# Stepwise mutation of a minibinder against a glutaredoxin domain

The target was a glutaredoxin domain-containing protein from Bacillaceae. Its binding site consisted mainly of loops, flanked by helix and strand residues.

Target sequence: MDKEILVYSSNNCSFCAKLKSWLDENNIPYINRDIDVPEIQKEFEKFNIYGIPVIFITDKNTKKTTRIVGFQPDAIKQVLEL

Starting binder, 69 residues: DEEEEKKLKEMLEVVEEKLEKDKDRLPKDPRLAFLIIMGAVYVKFPDPELIESNAPRFLNKVEEFYKKQ

Structure prediction before any mutation:
Amino acid sequence: MDKEILVYSSNNCSFCAKLKSWLDENNIPYINRDIDVPEIQKEFEKFNIYGIPVIFITDKNTKKTTRIVGFQPDAIKQVLEL
Amino acid sequence: DEEEEKKLKEMLEVVEEKLEKDKDRLPKDPRLAFLIIMGAVYVKFPDPELIESNAPRFLNKVEEFYKKQ
């Protein structure tokens, strides 16, 4: 896959669990950053995004990053060209 | 306008409903609870500009709820 995927999530968040399960079911590799960890929460706050989960999809060729807030599988499919 | 005000009212109602429904499962940190609840609002109301323009109102609702608990 020519996309890199980063997910910010919490273990207390059911939509975060749904997103991670959906990615696993579709064999989509991703890096998870757990905002329950204070250092990661501070990192996340710098984005000024007001909800989780957040998925960042970076095209390896263009280096452009798309941000999707909330569990939105149809939007993810479009960006991943599935 | 009246459409945006109605939508904001509906968003605030979702926040209140989730706070009451999930209060025993939400984290003790109100800022983290806010992020969890707003994830559902982003999905139900795909209007990120309206959500982000009014984020302080949603956060205040969550903080007031936690203050009373």

All structures and changes in binding described here were computed, not measured. Each step mutated the baseline, the best binder up to that point.

## Step 1

In L35->F/I36->L/E52->F, binder L35 had contacted target F44, Y50, G51 and I52, binder I36 target N12, C13 and I52, and binder E52 target Y50. Relative to the baseline, the mutations greatly weakened the predicted association. No reliable pose emerged, so crowding by the new rings remained a conjecture.

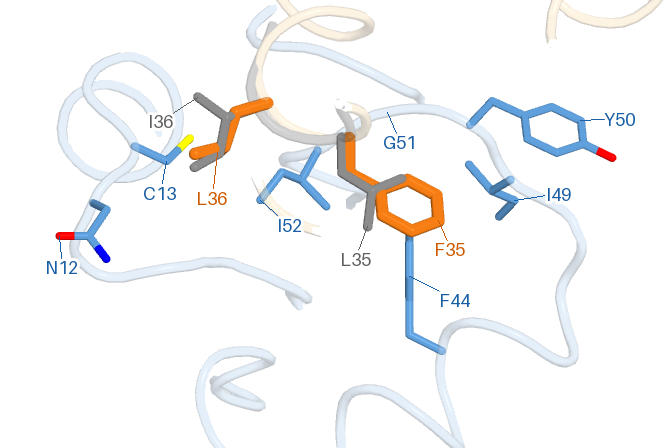
L35->F/I36->L overlaid on the baseline pose, with old side chains gray, new ones orange and target residues, including C13, F44 and I52, blue. These views use one predicted model apiece and draw its polar contacts as dashes; the discussion ignores those that don't recur across predictions.

## Step 2

L35->I/E52->P replaced two residues lying against target Y50. The pair was predicted to be strongly destabilizing for binding. The new isoleucine kept a backbone hydrogen bond to target I52 but lost Y50. Proline still touched that ring, though it may have distorted binder helix 3.

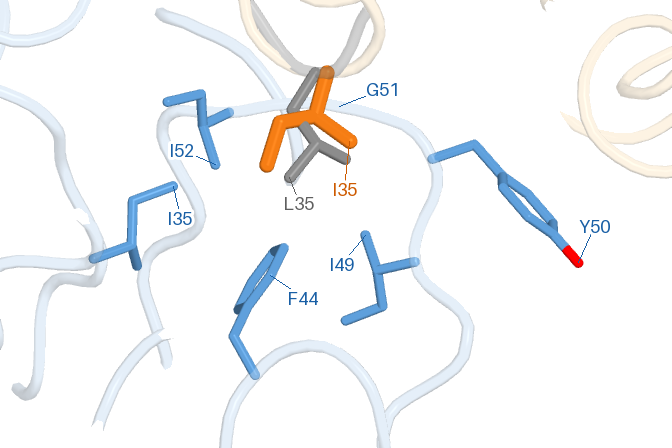
L35->I beside target F44, Y50 and I52.

## Step 3

In L32->Q/A55->G, the leucine had rested on target I35 and the alanine on target Y50. The modelled complex appeared about as stable as the baseline, which was retained. Glutamine hydrogen-bonded to target D36, perhaps offsetting lost nonpolar contact, while glycine only grazed Y50.

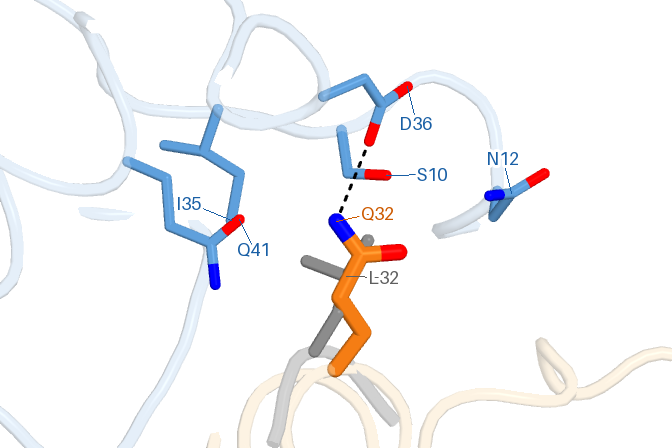
L32->Q beside target I35, D36 and Q41.

## Step 4

R31->Y/L35->F/Y42->P changed an arginine skirting target Q41 and E45, the leucine on target I52, and a tyrosine covering target Y50, G51 and V69. The predicted association weakened sharply. Both new rings reached target E45, but proline retained only V69. Lost packing and a disrupted helix 2 plausibly outweighed the gains.

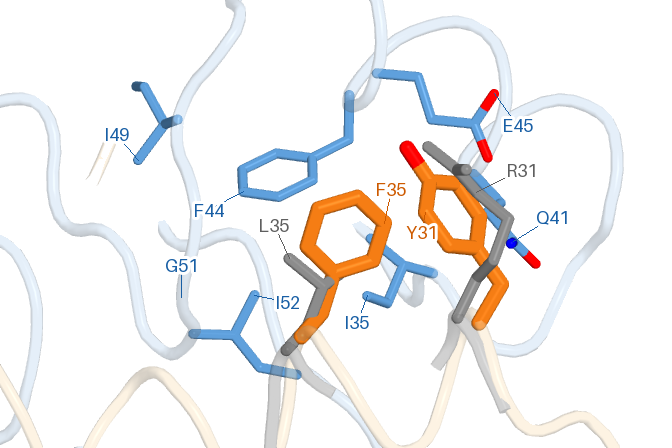
R31->Y/L35->F beside target F44, E45 and I52.

## Step 5

L32->R/I36->N replaced nonpolar residues that had contacted, respectively, target I35 and target N12, C13 and I52. The pair was computed to stabilize binding and became the baseline. Arginine kept its packing, formed a salt bridge with target D36, and hydrogen-bonded to target Q41 and the I35 backbone. Asparagine touched C13 and bonded to the backbone of N12, a residue that binder P27 now also contacted. Polar side chains apparently suited this polar edge, although neither mutation was tested alone.

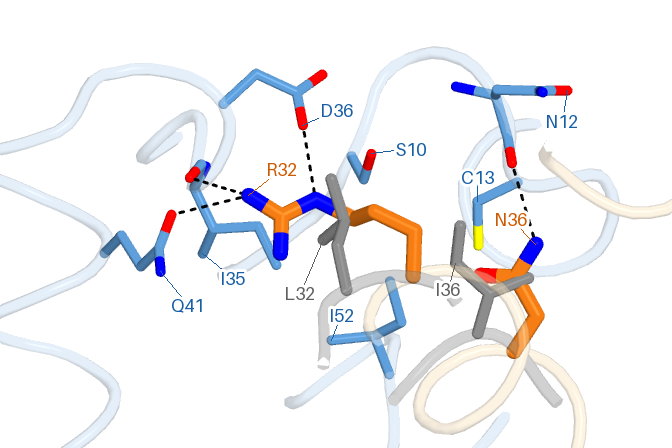
L32->R/I36->N beside target N12, I35, D36 and Q41.

## Step 6

In R25->L/N36->V/E52->A, the arginine had brushed target N12, the asparagine had bonded to it, and the glutamate on target Y50 now also paired with target R67. The modelled complex appeared far less stable than the baseline. Leucine stayed peripheral, valine contacted target C13 and I52, and alanine kept Y50. The likely cost was losing the salt bridge and the hydrogen bonds from binder R32, N36 and Y42 to the target backbone.

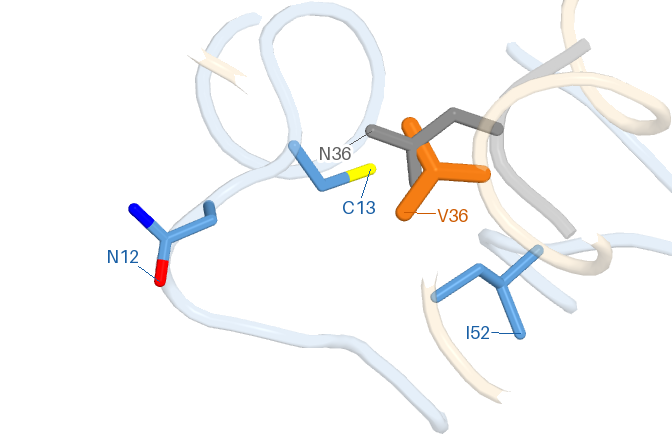
N36->V beside target N12, C13 and I52.

## Step 7

P27->R/E52->R replaced the loop proline on target N12 and the glutamate engaging target Y50 and R67. The mutations severely weakened the predicted association, and the binder could not be placed reliably. Repulsion between binder R52 and target R67 was one possible cause.

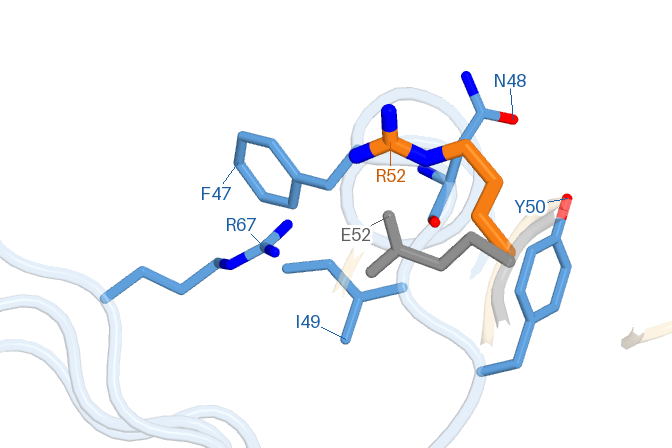
E52->R overlaid on the baseline pose, near target Y50 and R67.

## Step 8

R32->Y/G39->E altered the arginine bonded to target I35, D36 and Q41, and a helix 2 glycine scarcely touching target G51, I52 and G70. The change was predicted to be highly destabilizing, leaving the pose uncertain. Tyrosine could not supply a salt bridge, and glutamate may have forced charge into a tight space.

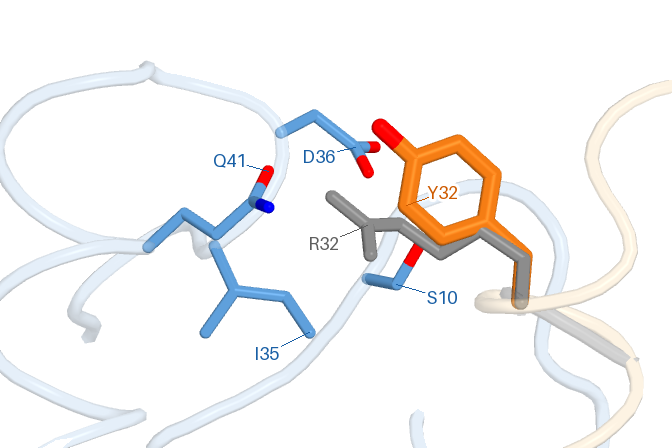
R32->Y overlaid on the baseline pose, near target I35, D36 and Q41.

## Step 9

P48->D/K68->N changed two helix 3 residues, a proline just reaching target R67 and a lysine without lasting contact. The modelled complex appeared more stable, and both mutations were carried forward. Aspartate formed a salt bridge with R67, the likelier explanation because asparagine found no steady partner.

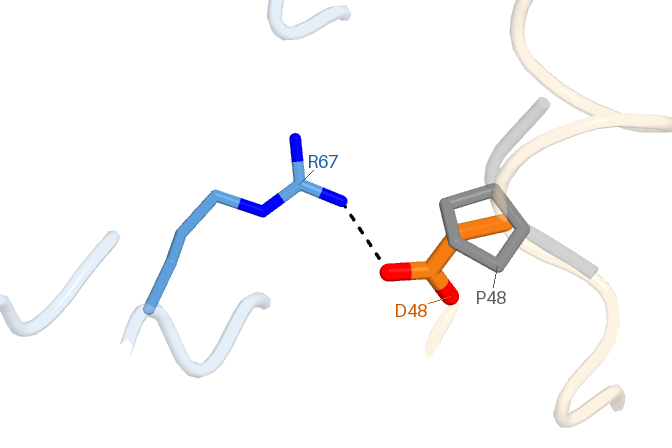
P48->D beside target R67.

## Step 10

In Y42->M/E52->W, both original residues had lain against target Y50, the tyrosine also bonding to its backbone and the glutamate pairing with target R67. The predicted association became much weaker than the baseline's, with no dependable pose. Loss of both polar links probably contributed.

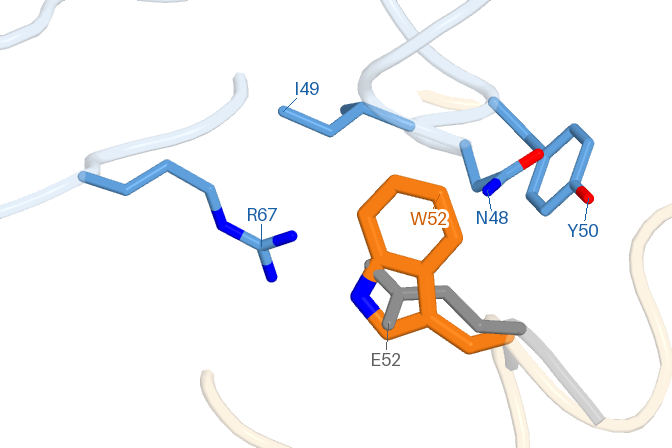
E52->W overlaid on the baseline pose, near target Y50 and R67.

## Step 11

R32->Q/N36->Y/V43->A replaced the partners of target D36 and N12, plus a valine on target G70 and Q72. The set was computed to destabilize binding greatly. Glutamine merely grazed target Q41, tyrosine touched target C13 and bonded to S14, and alanine kept only Q72. New contacts from binder K18 and A40 to target F15 apparently could not offset the lost bonds and packing.

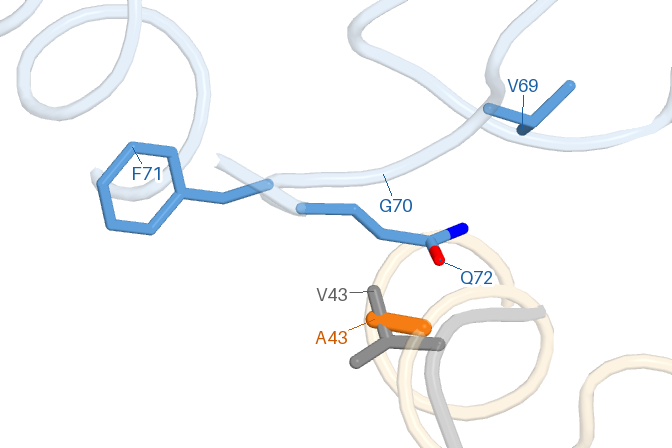
V43->A beside target G70, F71 and Q72.

## Step 12

R32->T/A55->V changed the arginine spanning target I35, D36 and Q41 and the alanine on target Y50. The modelled complex appeared much less stable than the baseline. Valine retained Y50 and binder R31 paired with target E45, but binder P27 lost target N12. Threonine hardly touched the target, probably being too short to replace arginine.

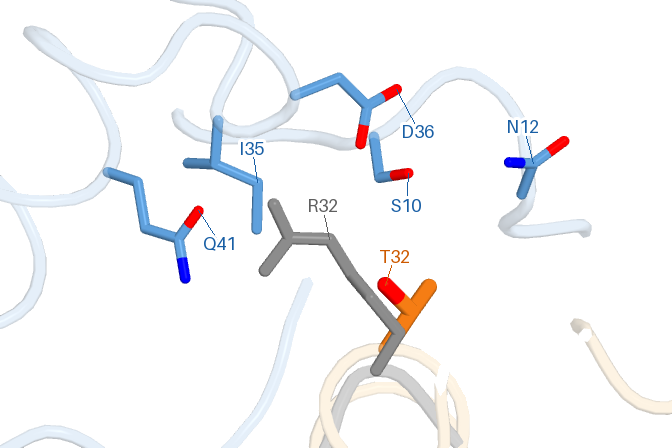
R32->T beside target N12, I35, D36 and Q41.

## Step 13

In D1->N/A40->V/P56->E, the alanine had lightly touched target F15, while the other two residues lacked persistent contacts. The mutations strengthened the predicted association and entered the baseline. Only valine engaged the target, settling against F15. Its larger nonpolar surface plausibly explained the gain, though its effect was not isolated.

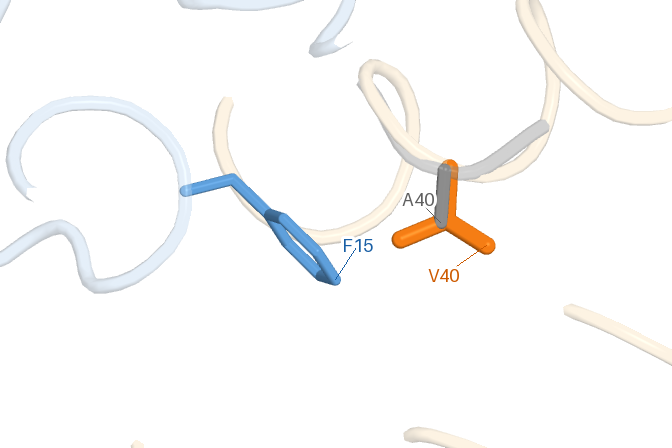
A40->V beside target F15.

## Step 14

L35->V/D48->E shortened the leucine on target Y50, G51 and I52 and lengthened the acid paired with target R67. The pair was predicted to be strongly destabilizing. The salt bridge and the backbone bond to I52 survived, but valine lost G51. A β-branched residue may have fitted this helical position poorly, as isoleucine may have in step 2.

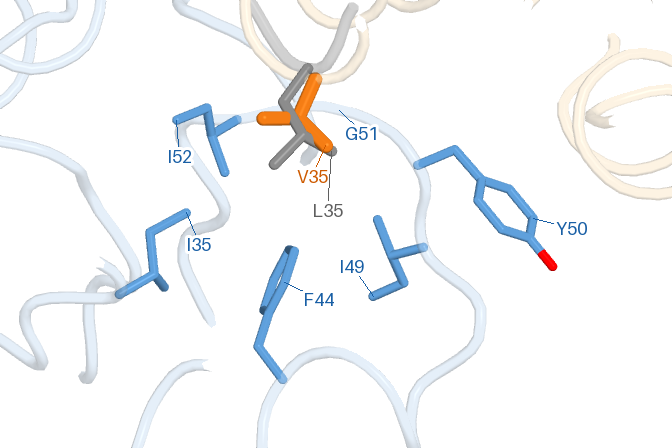
L35->V beside target Y50, G51 and I52.

## Step 15

R25->L/R31->N/D48->S replaced two arginines with little or no target contact and the aspartate paired with target R67. The modelled complex appeared less stable than the baseline. Leucine and asparagine gained no contacts, while serine hydrogen-bonded to R67, probably a poorer substitute for a charge pair.

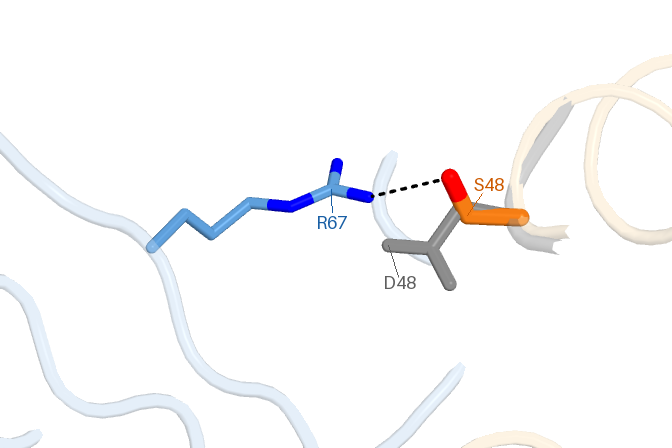
D48->S beside target R67.

## Step 16

F34->I/L35->D/E52->V altered residues that had all rested against target Y50. The predicted association weakened drastically, and no trustworthy pose remained. Burying an acid in leucine's nonpolar site and removing a partner of target R67 were plausible causes.

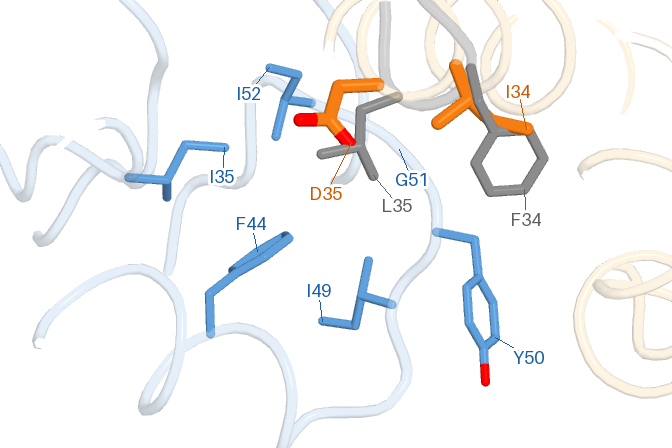
F34->I/L35->D overlaid on the baseline pose, near target F44, Y50 and I52.

## Final design and interface preferences

The best design arose in step 13 and carried D1->N/L32->R/I36->N/A40->V/P48->D/P56->E/K68->N. Its predicted binding was far better than that of the starting binder.

Final sequence: NEEEEKKLKEMLEVVEEKLEKDKDRLPKDPRRAFLNIMGVVYVKFPDDELIESNAERFLNKVEEFYKNQ

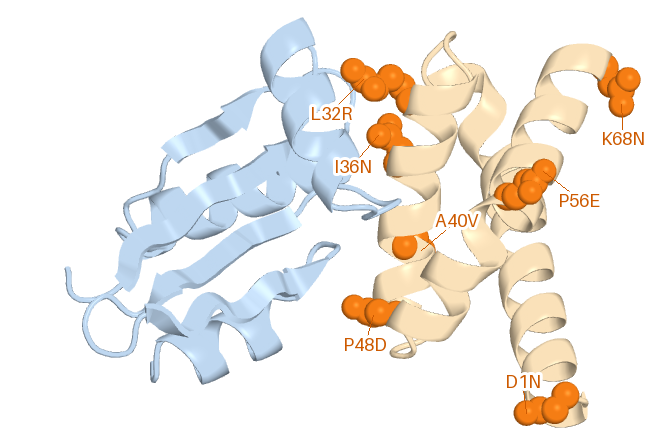
The final complex, with the target pale blue, the binder pale orange and mutated side chains as orange spheres.

The predictions favored a nonpolar center, with binder F34, L35, Y42 and A55 around target Y50, V40 on target F15, and V43 on target G70 and Q72. Around it they favored matched polar groups on the binder: a long cation at 32 for target D36, a small amide at 36 for the target N12 backbone, and acids at 48 and 52 for target R67.

They disfavored variants that replaced binder L35, removed those polar partners, put proline at 42 or 52, or placed glutamate at 39. Because every step combined mutations, these preferences for single positions remained inferences.